# Review of minibinder edits against a Bdellovibrionales acylphosphatase

The target was an acylphosphatase from unclassified Bdellovibrionales.

Target sequence: MQCFKFVVSGRVQGVCFRASTVRFVTKTHLNIRGYVKNVSNGDVEVLAQGDSESLDVLHGWLKKGPPLAKVLSVKVVKIDSFCNYDDFKITY

Starting binder sequence: MSNVEKLERAIELFKEQLKEFRETGKVKLSIFKNSILLEVVKEEKDELLKAQLKLLEDVVKSGEYGRDFIEEAIQNIIDKLEELKKANQ

This is the structural model for those sequences.
Amino acid sequence: MQCFKFVVSGRVQGVCFRASTVRFVTKTHLNIRGYVKNVSNGDVEVLAQGDSESLDVLHGWLKKGPPLAKVLSVKVVKIDSFCNYDDFKITY
Amino acid sequence: MSNVEKLERAIELFKEQLKEFRETGKVKLSIFKNSILLEVVKEEKDELLKAQLKLLEDVVKSGEYGRDFIEEAIQNIIDKLEELKKANQ
């Protein structure tokens, strides 16, 4: 199990990015825990703990996002501390 | 009606729809044909607003999206209309 933070930049707020990320994790049955939230600078932040295969799938999806999104970049940061989440949900 | 007044009415329309959705789980498709909303869309020429409205309509018609998704989609429209209102003041 690994924990990564994905910082998604572009036209990514106001396009249902958060709800779409939760929907993607759920519908593809990814073993992912953590959160997705809007950041005040216009980015979307995803904290994700899971197996490397699930994290790779999520990362690939985040590069595209939902149809209305225009993703310019996805910064990946490895988190070395414990991530102790029970589910994957929108955080405010 | 001024542009600002039309934007105010459109904001009220979607706030009422959000409240009704929270209470009943329904979005009235007639909202997308509302004459004041259509004037706002024509006058503002905002491509993101147009896309957000189309997304909400498509999502509601599909029946495949949960409450959180639809609430976010409605709230995004409200936020965009508020932004446009501020830009017109």

All structures and binding outcomes here were computed, not measured.

## 1. Mutant L48K, E72T

Built from the starting design, the first incumbent, the L48K, E72T mutant was predicted to be a much weaker binder. The binder's Leu48, in helix 4, had only grazed the target's Arg11, Gly14 and Val15. Glu72, in helix 5, had lain against the target's Cys16, Arg18 and Ala19, forming a salt bridge with Arg18 and a hydrogen bond to the Ala19 backbone. The mutant had no reliable bound pose. Threonine is short and uncharged, and lysine could repel Arg11, so either edit might have been responsible.

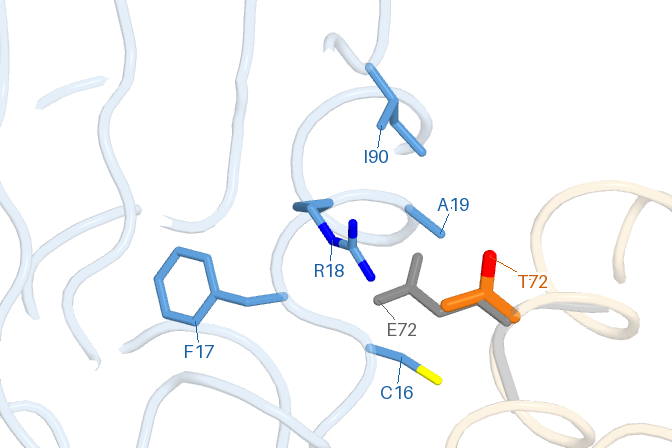
E72T laid onto the incumbent's pose near target Cys16, Arg18 and Ala19, with the old side chain gray, the new one orange and target residues blue. The close-ups each come from a single predicted structure, whose polar contacts are dashed; some don't hold up in repeat predictions, and the text doesn't count them.

## 2. Mutant L53I

With L53I, the binder was predicted to hold the target about as firmly as before. Neither residue at this helix 4 position made lasting contact with the target, although the binder's Leu48 now settled against the target's Arg11. The edit was not kept.

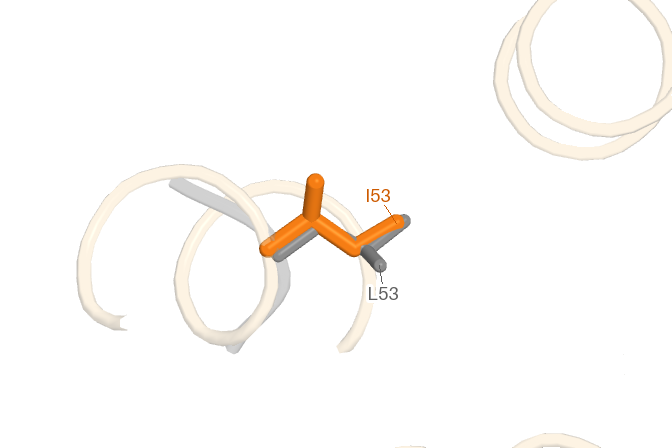
L53I, with no target residue close enough to draw.

## 3. Mutant E72Q

With E72Q in place, the modelled binder fell far short of the incumbent and could not be placed on the target with confidence. Glutamine has nearly the shape of glutamate but lacks its charge. This suggested that the carboxylate itself mattered, pairing with the target's Arg18 and accepting a backbone hydrogen bond from Ala19.

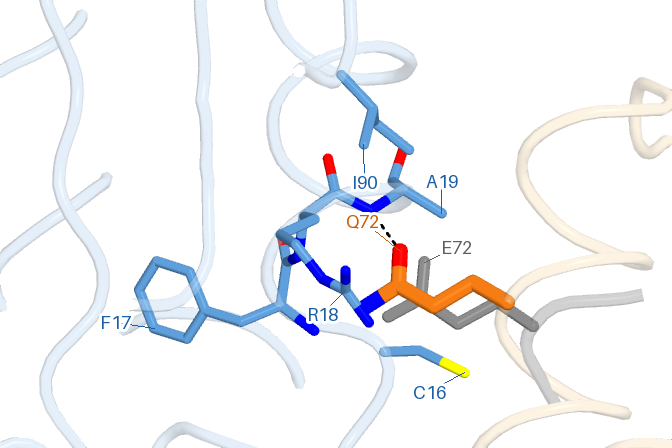
E72Q beside target Cys16, Phe17, Arg18 and Ala19.

## 4. Mutant E72W, N76F

Once E72W and N76F were made, the predicted grip was far looser than the incumbent's. The binder's Asn76, a helical turn beyond Glu72, had rested on the target's Gly14. No dependable pose emerged with the two aromatic rings. They may have crowded the target's loop, but losing the charge at position 72 could have sufficed.

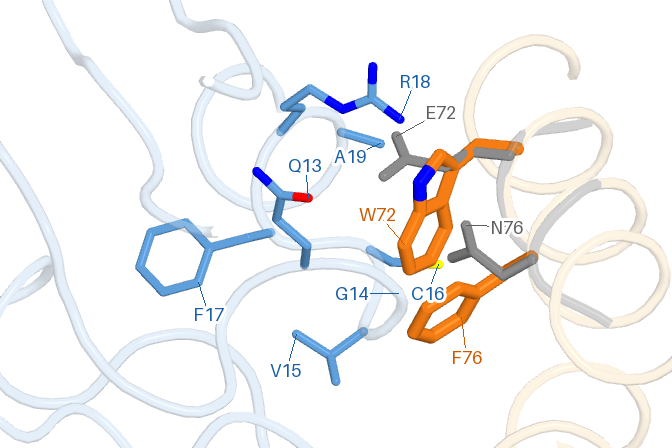
E72W and N76F laid onto the incumbent's pose beside target residues Gln13 to Ala19.

## 5. Mutant Y65D

Of the incumbent and the Y65D mutant, the better predicted binder was the incumbent, by a wide margin. Tyr65, in the binder's loop between helices 4 and 5, had leaned on the target's Arg23. Aspartate formed a salt bridge with that arginine instead, while the hydrogen bond from the binder's Glu64 backbone to Arg23 disappeared. An exposed charge pair was apparently a poor substitute for a broad ring and the loop arrangement that went with it.

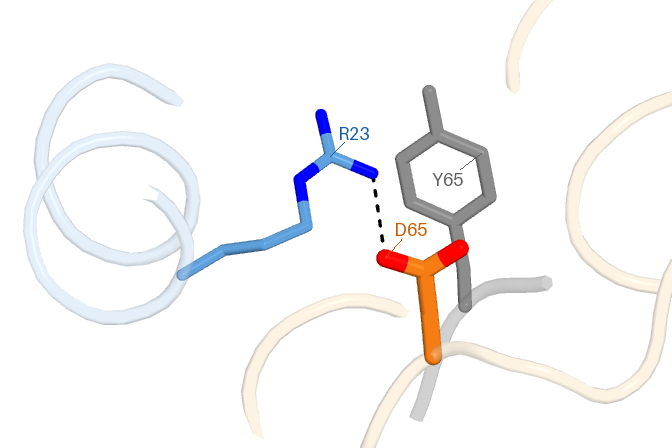
Y65D beside target Arg23.

## 6. Mutant L48N, F69V

The L48N, F69V mutant was predicted to associate much less readily than the incumbent, and its position on the target was uncertain. The binder's Phe69, in helix 5, had covered the target's Cys16, Ala19 and Ser20. Valine probably could not span that patch, though the accompanying replacement of the peripheral Leu48 left the cause unresolved.

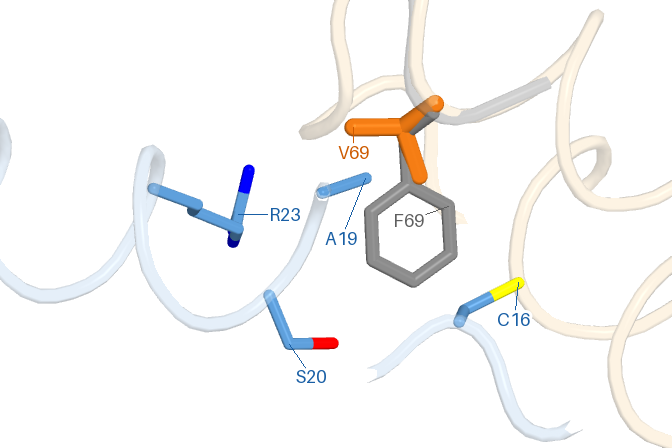
F69V laid onto the incumbent's pose near target Cys16, Ala19, Ser20 and Arg23.

## 7. Mutant F69L

Built from the incumbent, the F69L mutant was computed to be by far the weaker binder. Leucine kept the position hydrophobic, yet no trustworthy pose remained. The target's Cys16, Ala19 and Ser20 have small side chains, and the surface they form seemed to need the reach and flat face of a ring.

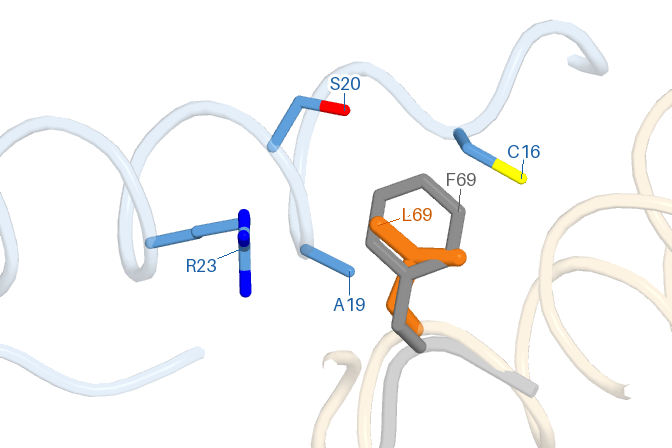
F69L beside target Cys16, Ala19, Ser20 and Arg23.

## 8. Mutant L56A

With L56A, the binder was predicted to hold the target more firmly. Position 56, in helix 4, had no persistent target contact before or after, but the binder's Phe69 now also reached the target's Arg23. The smaller side chain may have let the helices settle differently, an indirect effect at most. This mutant became the incumbent.

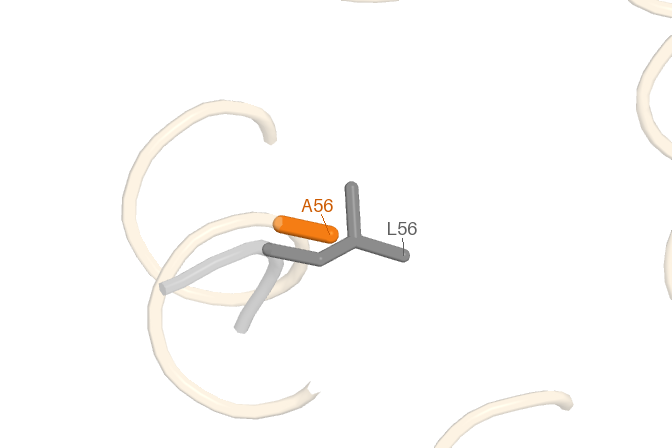
L56A, with no target residue within drawing range.

## 9. Mutant E64I

With E64I in place, the binder underperformed the incumbent in the prediction. This loop position hydrogen-bonded to the target's Arg23 through its backbone, and isoleucine preserved that bond. The contacts therefore did not explain the loss, though glutamate may have offered a looser electrostatic attraction to the arginine.

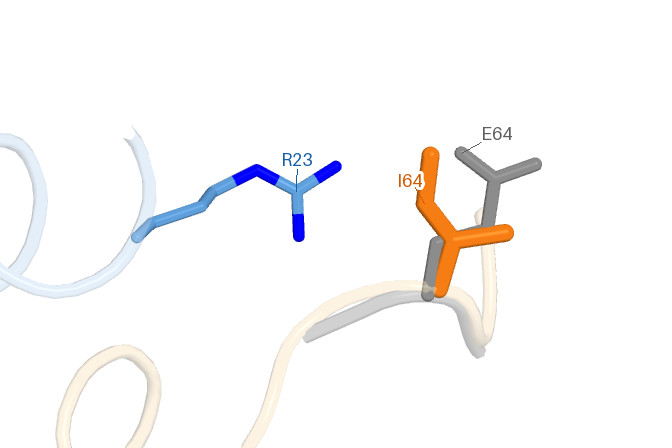
E64I beside target Arg23.

## 10. Mutant Q17A

Once Q17A was made, the binder was expected to grip the target more tightly than the incumbent did. Neither glutamine nor alanine at this helix 1 position engaged the target consistently, so the contacts gave no reason for the gain. Alanine favors helices and might have steadied the fold. The new incumbent carried Q17A and L56A.

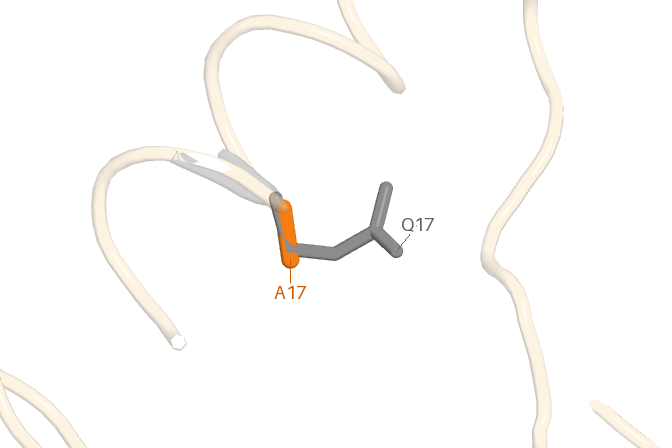
Q17A, with no target residue near enough to show.

## 11. Mutant F69L

Between the updated incumbent and its F69L mutant, the prediction strongly favored the incumbent. This time a pose was available to inspect. The binder's Phe69 had touched the target's Cys16, Ala19, Ser20 and Arg23, whereas leucine retained only Ala19. The bond between the binder's Glu64 backbone and Arg23 also vanished, supporting the idea that the ring helped seat the neighboring loop.

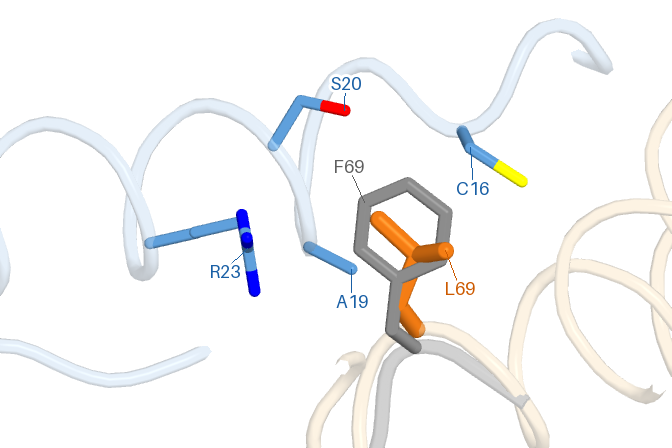
F69L in the Q17A, L56A background, beside target Cys16, Ala19, Ser20 and Arg23.

## 12. Mutant F69R, A73V

The F69R, A73V mutant was predicted to associate far less readily than the incumbent, and it yielded no credible pose. Arginine replaced the binder's ring with a positive charge near the target's Arg23. Valine added bulk in helix 5 where Ala73 had just brushed the target's Cys16. Losing the ring could account for the result, so the effect of valine remained unknown.

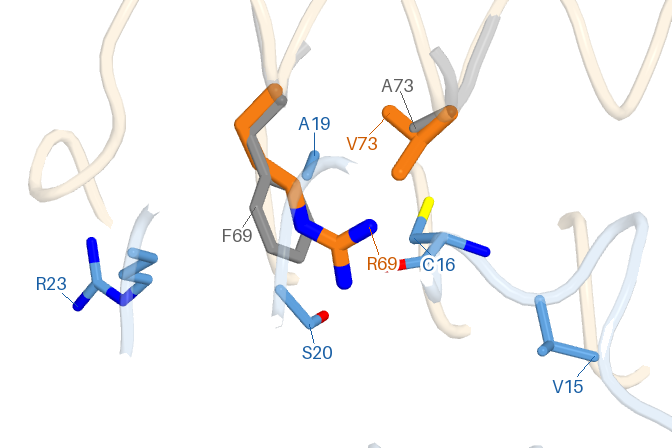
F69R and A73V laid onto the incumbent's pose near target Val15, Cys16, Ala19, Ser20 and Arg23.

## 13. Mutant F69Y, N76D

Made from the incumbent, the F69Y, N76D mutant was the stronger predicted binder. The binder's Tyr69 kept the ring contacts with the target's Cys16, Ala19, Ser20 and Arg23 and added a hydrogen bond to Ser20. Asp76 still rested on the target's Gly14 but now also hydrogen-bonded to the backbone of Val15 and Cys16. The binder's Glu72 gained a bond to the target's Arg18 backbone.

Carboxylates are good partners for exposed backbone NH groups, which plausibly explained the fit along this loop. Neither edit was tested alone, so the credit could not be divided. Both passed into the new incumbent.

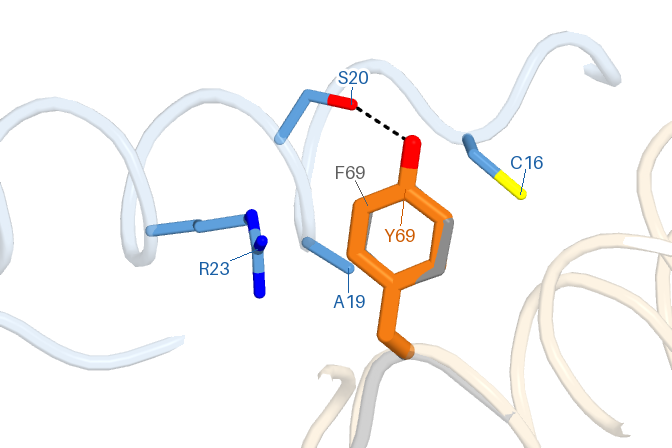
F69Y beside target Cys16, Ala19, Ser20 and Arg23.

## 14. Mutant E64Y

With E64Y, the modelled binder held the target less firmly. As with isoleucine, the backbone hydrogen bond to the target's Arg23 survived, leaving no lost contact to blame. Both replacements removed a negative charge and added hydrophobic surface, hinting that this loop position preferred an acidic residue.

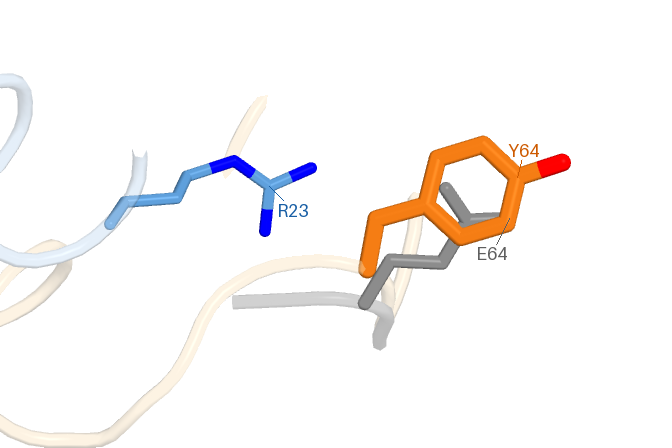
E64Y beside target Arg23.

## 15. Mutant A51L, D76I

With A51L and D76I in place, the binder fell well below the incumbent in predicted binding. In helix 4, Leu51 met the target's Leu68 as alanine had. Ile76 lay against the target's Gly14, Val15 and Cys16 but could not make aspartate's hydrogen bonds. The binder's Glu72 also lost its bonds to the backbone of the target's Phe17 and Arg18, and a new salt bridge between the binder's Glu64 and the target's Arg23 did not compensate. Covering backbone donors with a nonpolar group was the likelier cause, although A51L was not separately tested.

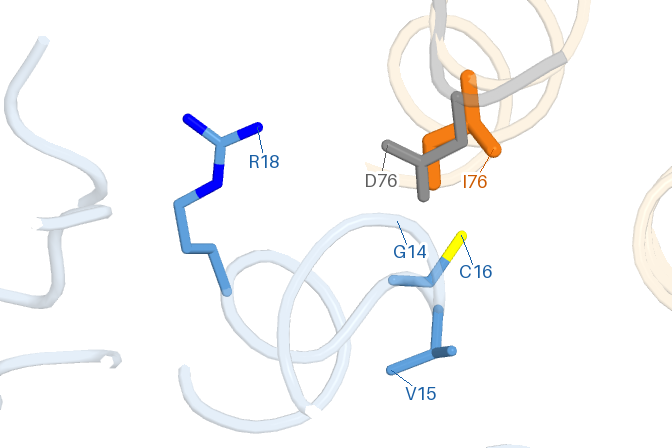
D76I beside target Gly14, Val15, Cys16 and Arg18.

## 16. Mutant Y65D, D68Y

Once Y65D and D68Y were made, the computed grip was much looser than the incumbent's. The binder's Asp65 scarcely reached the target's Arg23, where tyrosine had rested. In helix 5, Asp68 had touched the target's Ile90, while Tyr68 only skimmed Ala19 and Arg23. The binder's Tyr69 traded its hydrogen bond to Ser20 for one to Arg23, and the Glu64 backbone bond to Arg23 was lost. Since Y65D alone had been very costly earlier, the role of D68Y stayed unclear.

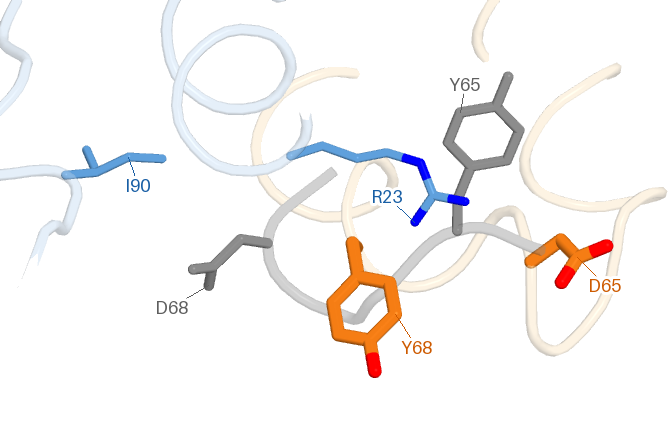
D68Y and Y65D beside target Arg23 and Ile90.

## The best design and what the target wants

The best design was mutant 13, carrying Q17A, L56A, F69Y and N76D. It was predicted to bind far better than the starting design, with a confidently modelled interface.

Final binder sequence: MSNVEKLERAIELFKEALKEFRETGKVKLSIFKNSILLEVVKEEKDELLKAQLKLAEDVVKSGEYGRDYIEEAIQDIIDKLEELKKANQ

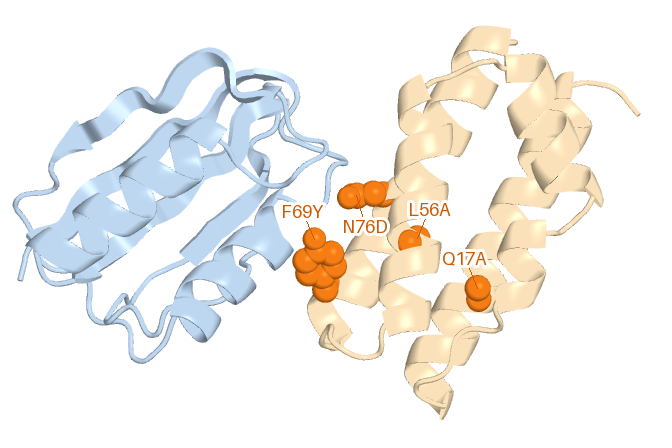
The final complex, with the target pale blue, the binder pale orange and the side chains that differ from the start as orange spheres.

The predictions favored an interface led by binder helix 5, with acidic side chains facing the target's backbone from Val15 to Ala19. Glutamate at position 72 also paired with the target's Arg18, and even glutamine could not replace it. Position 69 needed an aromatic ring across the target's Cys16, Ala19, Ser20 and Arg23. Tyrosine there together with aspartate at 76 was the best combination tried.

In the binder's loop, the predictions favored Tyr65 against the target's Arg23, with glutamate retained at 64. Helix 4 supplied Leu48 against the target's Arg11, Ala51 and Leu55 against Leu68, and Gln52 bonded to the Gly14 backbone, though none of these positions was edited alone. Away from the interface, alanine was favored at binder positions 17 and 56.

The predictions argued against neutralizing position 72, removing the ring at 69, putting aspartate at 65 or hydrophobic residues at 64, and, less certainly, placing nonpolar bulk at 76. New salt bridges to the target's Arg23 did not make up for lost ring packing or backbone hydrogen bonds.